# PqqD family protein: nanobody CDR3 mutations at the Met39–Asn43 strand

The target was a PqqD family protein from an Oscillospiraceae bacterium, possibly one domain of a longer chain. The binder was a nanobody.

Target sequence: MMLPRSRHLSLKYKFVVREIDGTHVAVAVGKDNEKFNGMIKLNSSGFFIFNLLKNGDVDLDEIVSKLVEKYDVSAENATEVVNAFLDPFKKNNLLEE

Starting nanobody, the first reference: QVQLQESGGGLVQAGGSLRLSCAVSGSSLSKLSMDWYRQAPGKQRELVASLTIGGSTNYADSVKGRFTITRDNAKNTVYLQMNSLKPEDTAVYYCHATRGYGRRPLVTIDYWGQGTQVTVSS

This is the structural model for those sequences.
């Protein structure tokens, strides 16, 4: 159960991303591939959130605001989308604590 | 986190049998769709057999009636029984798993094993 406290979110591992037919595929690079060997498949909105995490420390509210700004969605719907995105990342220990 | 370890490959004469195993760690099989792929030298990796979470199976036409995918949830292991082997079955066989999150997932995660070599001599 993530917060209500604000804290920065970032990826534990370094990833490279390749696009194949509108699907983005991320794999951990170098020695990080030994720690996480899954291939993460992301749709367009998942890729948008992933890049926010990859590019720097952001908090949940910032990610929600960027979704509202980019897509025509309510803050409530954006929050649901962000939590649905974060759930597999938390379950696979892909976020820095 | 999810790791797949294949075993059971080797050299076998045409007409023979092998059983491949894929031991899964880091997740229950109940959460995964499991597949076997194979890749022969100079060819693209091809789907051989699939097993859905619900237990439905599907097979490549080239192996129907000869290969059987099964699972043992207590051992967290998936098997590929290969009978009536042909030289054309020679390939590296890969275990593959897919985990989706939710109904229309923003994220799915695929896992691949490292492969096990099967060589069928004539």

Every structure and every verdict on binding below was computed, not measured, so whether any of these designs really binds is unknown. Residues are numbered sequentially along each chain, not by an antibody scheme.

## The site

The target offered a strand, Met39 to Leu42, with Asn43 just after it. Beside the strand lay a greasy helical surface that included Val81, Ala84, Phe85, Pro88 and Phe89. Lys41 and Lys91 added positive charge.

In the starting model, the nanobody's CDR3 ran along this strand. The backbones of its Leu106, Thr108 and Asp110 hydrogen-bonded with those of target Asn43, Lys41 and Met39. Between them, binder Val107 packed on Leu42, Phe85, Pro88 and Phe89, while Leu106 packed on Val81, Ala84 and Phe85. Binder Tyr101 sat against Pro88 and Lys91 and hydrogen-bonded to Asn92.

## D110A

This mutant came out ahead in the prediction and became the reference. Asp110, in CDR3, had paired its backbone with target Met39 and formed a salt bridge with Lys41. Ala110 kept the backbone pairing but gave up the salt bridge, and framework Trp112 lost its packing on Met39. A plausible reading is that burying the acid's charge cost more than the salt bridge returned.

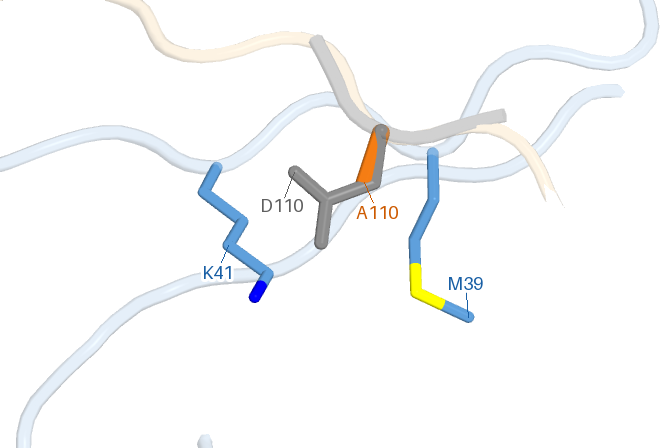
Close-up of D110A with target Met39 and Lys41; the old side chain is gray, the new one orange and the target's residues blue. Here and below, any dashes link polar atoms that lie close in one sampled model; the discussion ignores those that don't recur across predictions.

## V107T and T108L

The double mutant was a far poorer predicted binder, and the reference stayed as it was. Val107 had packed on the target's greasy surface, while Thr108 had held Lys41 through its backbone. The model no longer placed the mutant reliably, so its contacts could not be compared. Polar Thr107 probably suited the greasy surface less well than valine, but the two mutations were not separated.

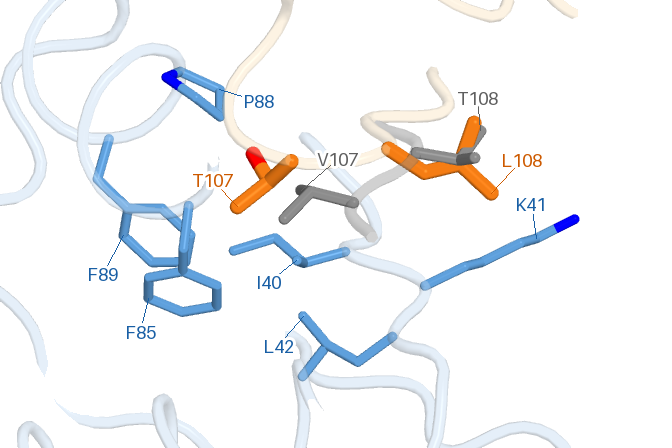
Close-up of V107T and T108L, laid onto the earlier design's pose, with target Ile40, Lys41, Leu42, Phe85, Pro88 and Phe89.

## T108Y

Taken alone, this mutation was predicted to destabilize the complex badly, and it was not kept. Thr108 had contributed a backbone hydrogen bond with target Lys41. With tyrosine there, the prediction gave no dependable binding pose. The much larger side chain may not have fitted at this point along the strand.

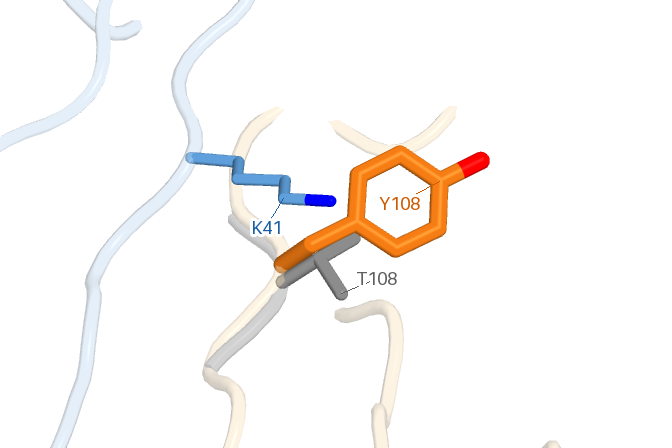
Close-up of T108Y with target Lys41.

## Y101L

By the score this mutant was far inferior, so the reference did not change. Tyr101 had packed on target Pro88 and hydrogen-bonded to Asn92. Leucine is greasy enough to pack on a proline but cannot make a side-chain hydrogen bond, which may be what was missed. Here too the modelled pose was too uncertain to show what replaced the old contacts.

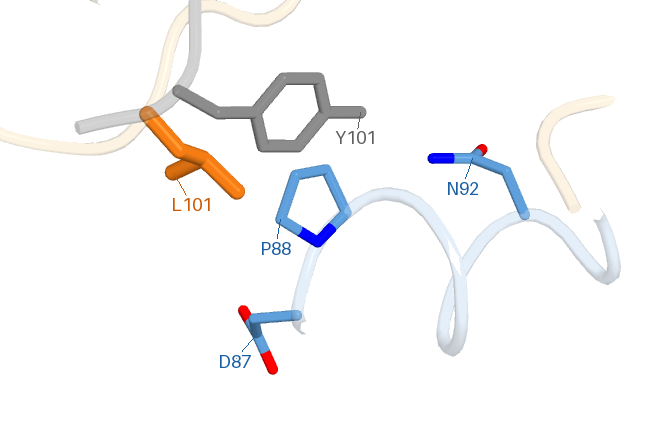
Close-up of Y101L with target Asp87, Pro88 and Asn92.

## A110Y

The prediction put this mutant level with the reference, which was retained. Tyr110 preserved the backbone pairing with target Met39 and added packing on Met39 and Lys41. Nearby, binder Arg99 moved out of its close approach to Lys91, a like charge, and hydrogen-bonded to Asn92. The contacts do not explain why these apparent gains brought no advantage.

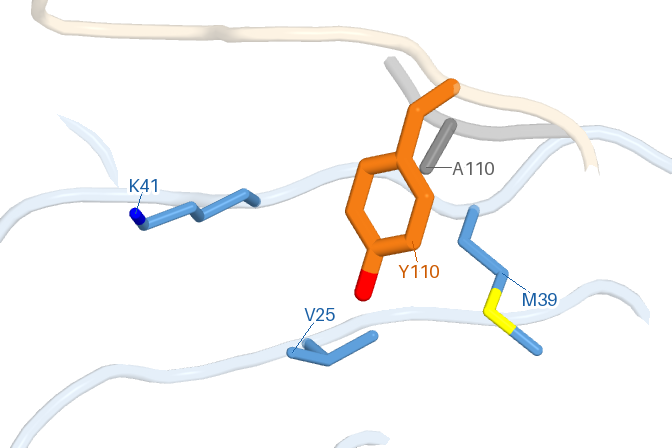
Close-up of A110Y with target Val25, Met39 and Lys41.

## T98E

Position 98 lies at the start of CDR3, and changing it to glutamate was predicted to stabilize the complex. The mutant became the reference. Thr98 had made no steady contact with the target, whereas Glu98 formed a salt bridge with Lys41. Attraction between opposite charges is the likely reason. Binder Leu106 also gained packing on Asn43.

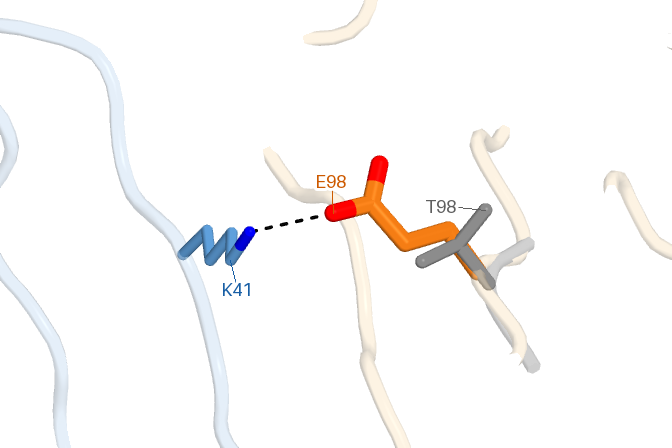
Close-up of T98E with target Lys41.

## I53T and T108S

Together these mutations gave a better predicted binder, and both were carried forward. Residue 53, in CDR2, touched nothing on the target steadily either before or after. Ser108 kept the backbone hydrogen bond with target Lys41 that Thr108 had made. The contacts therefore do not explain the gain, nor do they show which mutation brought it.

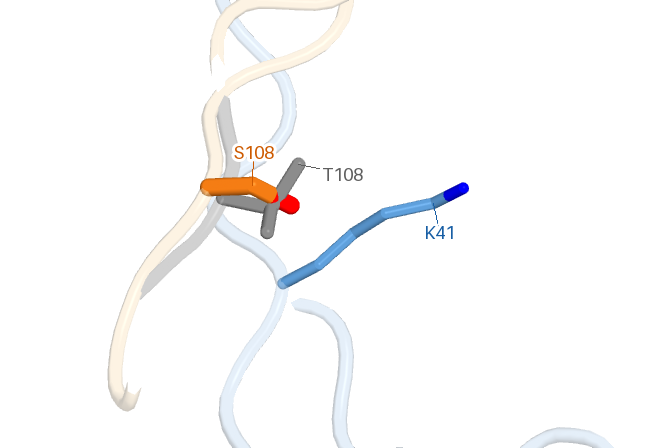
Close-up of T108S with target Lys41.

## L32Y and G100A

This pair was superior by the score and was also carried forward. Neither Tyr32 in CDR1 nor Ala100 in CDR3 touched the target steadily, and nor had the residues they replaced. The changes appeared elsewhere: binder Pro105 gained a backbone hydrogen bond to Asn43, and Leu106 packed on Ser45 and Gly46, while Ile109 lost its packing on Gly38. An indirect effect on the shape of CDR3 is possible, but the mutations were not tested apart.

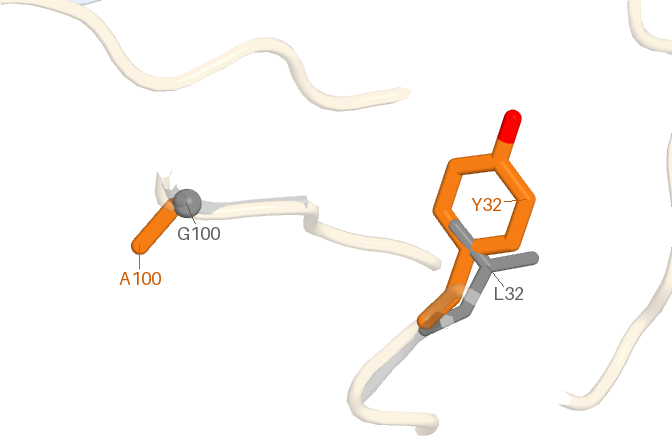
Close-up of L32Y and G100A, with no target residue close enough to be drawn.

## L106A

Shortening this side chain left the mutant behind in the prediction, and the reference stood. Leu106 had packed on target Ser45, Gly46 and Val81. Ala106 kept the backbone pairing with Asn43 but lost those three contacts. Binder Pro105 took up packing on Gly46, Val81 and Phe85, yet the small alanine probably left part of the surface poorly filled.

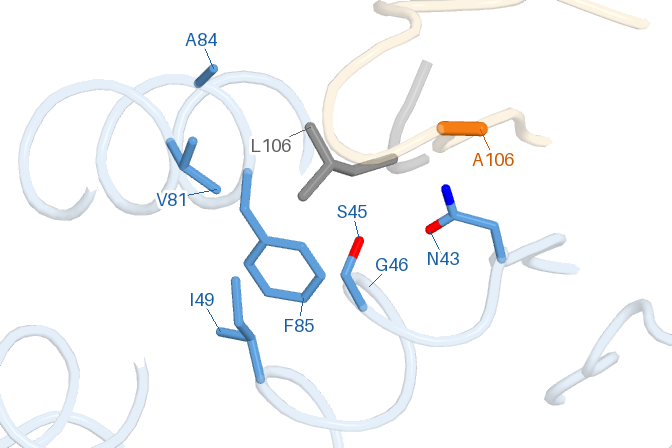
Close-up of L106A with target Asn43, Ser45, Gly46, Ile49, Val81, Ala84 and Phe85.

## V107F

This mutant scored about the same as the reference and was not adopted. Val107 had packed on target Phe85, Pro88 and Phe89; Phe107 kept all three and reached Ile40 and Leu42 as well. At the same time, neighboring Leu106 lost its packing on Ser45 and Gly46. The larger greasy side chain may have gained in one place what its neighbor lost in another.

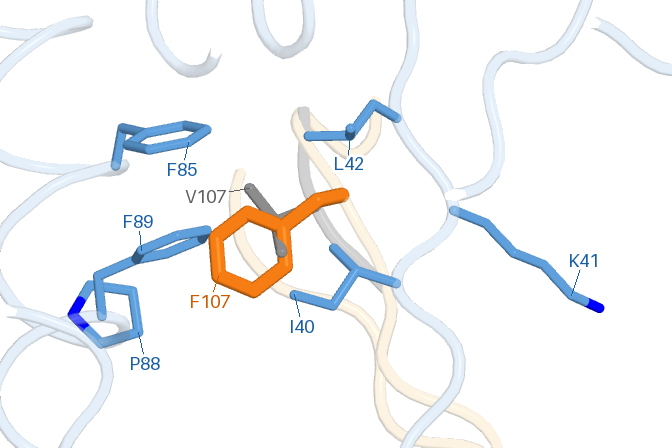
Close-up of V107F with target Ile40, Lys41, Leu42, Phe85, Pro88 and Phe89.

## R99S

The complex was predicted to be strongly destabilized by this mutation, which was dropped. Arg99 had no favorable contact to lose in the reference model; it merely sat close to Lys91, another positive charge. Ser99 removed that apparent clash of charges, and binder Val107 even gained packing on Leu42. The contacts give no reason for so large a loss.

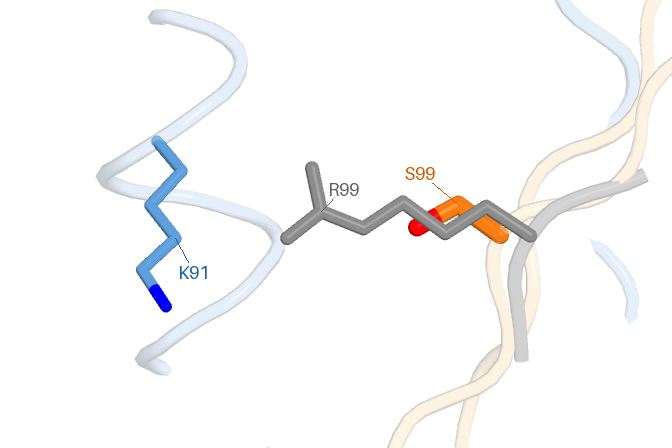
Close-up of R99S with target Lys91.

## L106F

Enlarging residue 106 also gave a poorer predicted binder, and leucine was kept. Phe106 retained the backbone pairing with target Asn43, but its side chain packed on Lys41, Leu42 and Asn43 instead of Ser45, Gly46 and Val81. The bulky ring was probably too large to settle where leucine had.

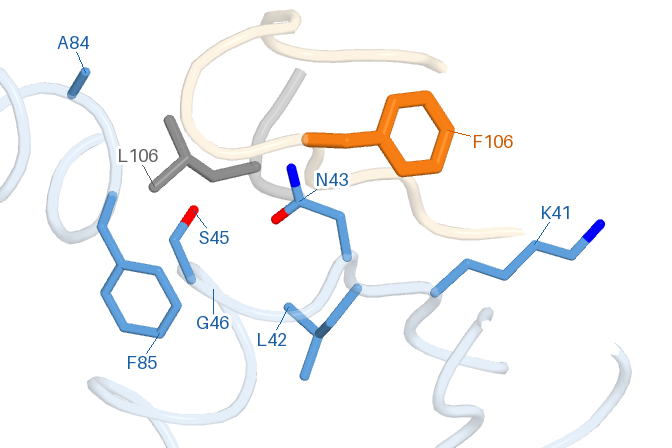
Close-up of L106F with target Lys41, Leu42, Asn43, Ser45, Gly46, Ala84 and Phe85.

## R99K and S108A

This double mutant was inferior by the score, and the reference was unchanged. Lys99 made no steady contact, while Ala108 kept the backbone hydrogen bond with target Lys41. Binder Tyr101, mutated in neither case, lost its hydrogen bond to Asn92. That loss may have contributed, but the test could not assign it to either mutation.

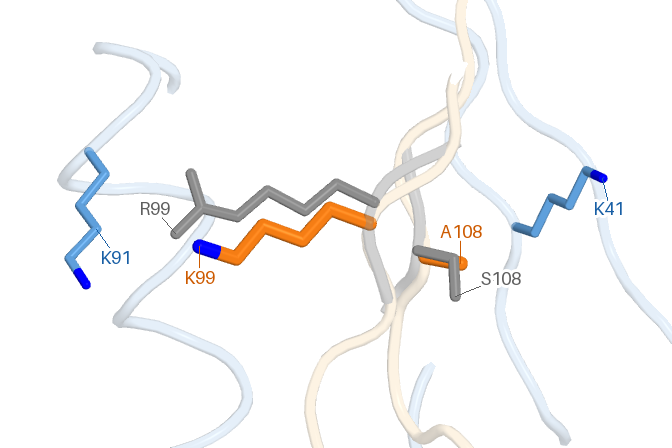
Close-up of R99K and S108A with target Lys41 and Lys91.

## A110D

Restoring the starting aspartate, now with Glu98 present, put the mutant far behind in the prediction. Alanine stayed. Asp110 kept the backbone pairing with target Met39 and regained its salt bridge with Lys41, while Glu98 lost its packing on that same lysine. Two acids competing for one lysine would account for some of the penalty.

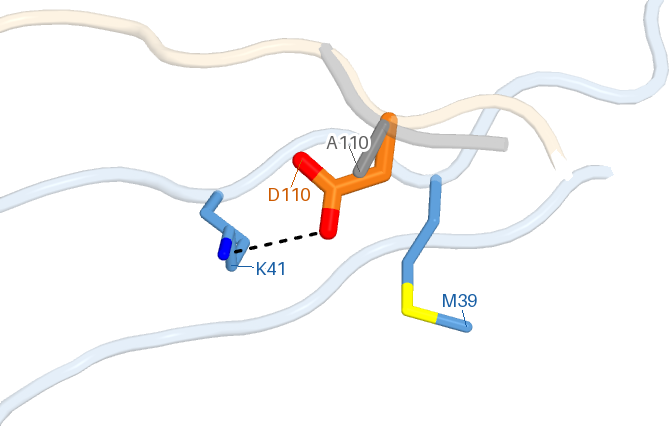
Close-up of A110D with target Met39 and Lys41.

## R104G and L106A

The combination was a far poorer predicted binder and was rejected. Arg104 had made only marginal contact with target Asn43, and Gly104 only grazed Val81. Ala106 again lost the packing on Ser45, Gly46 and Val81, and this time Pro105 did not make up for it. The missing leucine side chain fits the direction of the result; the part played by R104G was not isolated.

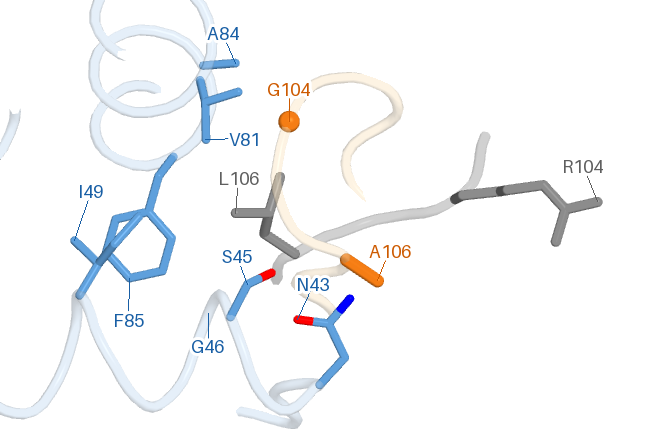
Close-up of R104G and L106A with target Asn43, Ser45, Gly46, Ile49, Val81, Ala84 and Phe85.

## Y101V and S108Y

This pair was predicted to destabilize the complex severely, so the reference remained. Val101 made only slight contact with target Pro88 and Asn92, without tyrosine's hydrogen bond. Tyr108 kept its backbone bond with Lys41, but Glu98 lost its packing there. Losing the polar, aromatic side chain at 101 may have hurt, though bulk at 108 changed at the same time.

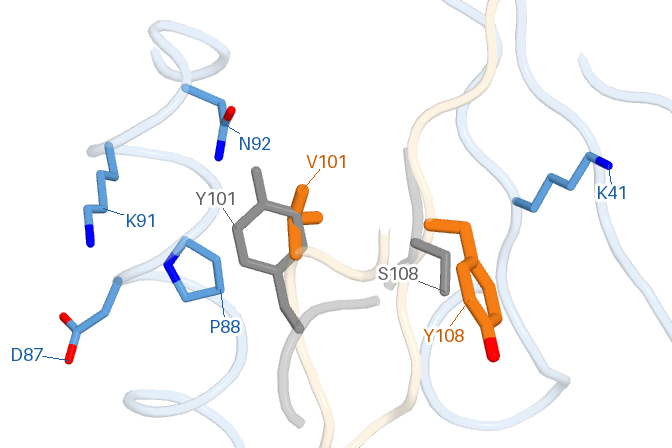
Close-up of Y101V and S108Y with target Lys41, Asp87, Pro88, Lys91 and Asn92.

## The final design

The overall best was the reference carrying D110A, T98E, I53T, T108S, L32Y and G100A. It came out far ahead of the starting nanobody in the prediction, with a confidently modelled interface.

Final nanobody: QVQLQESGGGLVQAGGSLRLSCAVSGSSLSKYSMDWYRQAPGKQRELVASLTTGGSTNYADSVKGRFTITRDNAKNTVYLQMNSLKPEDTAVYYCHAERAYGRRPLVSIAYWGQGTQVTVSS

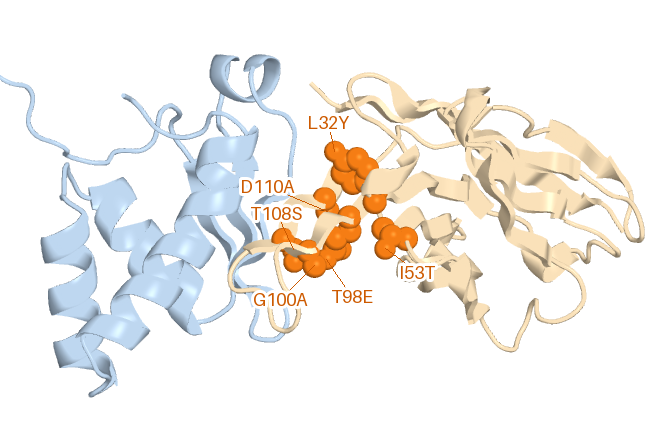
The whole final complex, with the target pale blue, the binder pale orange and the side chains that differ from the start shown as orange spheres.

## What this target wants from a binder

The predictions favor a CDR3 that pairs its backbone with target Met39, Lys41 and Asn43, with side chains chosen position by position.

Position 106 favors leucine, since both alanine and phenylalanine fell behind. Position 107 suits a greasy side chain: valine and phenylalanine scored alike, while threonine failed only in company with T108L. Tyrosine is favored at 101, where it meets Pro88 and Asn92; leucine did far worse alone, as did valine alongside S108Y.

At 98, glutamate is favored opposite Lys41. At 110, alanine or tyrosine is preferable to aspartate, despite the salt bridge aspartate can form. Position 108 favors a small polar residue and should not carry tyrosine; alanine and leucine there were tested only in pairs.

Arginine is worth keeping at 99, although the contacts do not say why. The value of Tyr32, Thr53 and Ala100 remains unassigned, because each arrived with a partner and none touched the target steadily.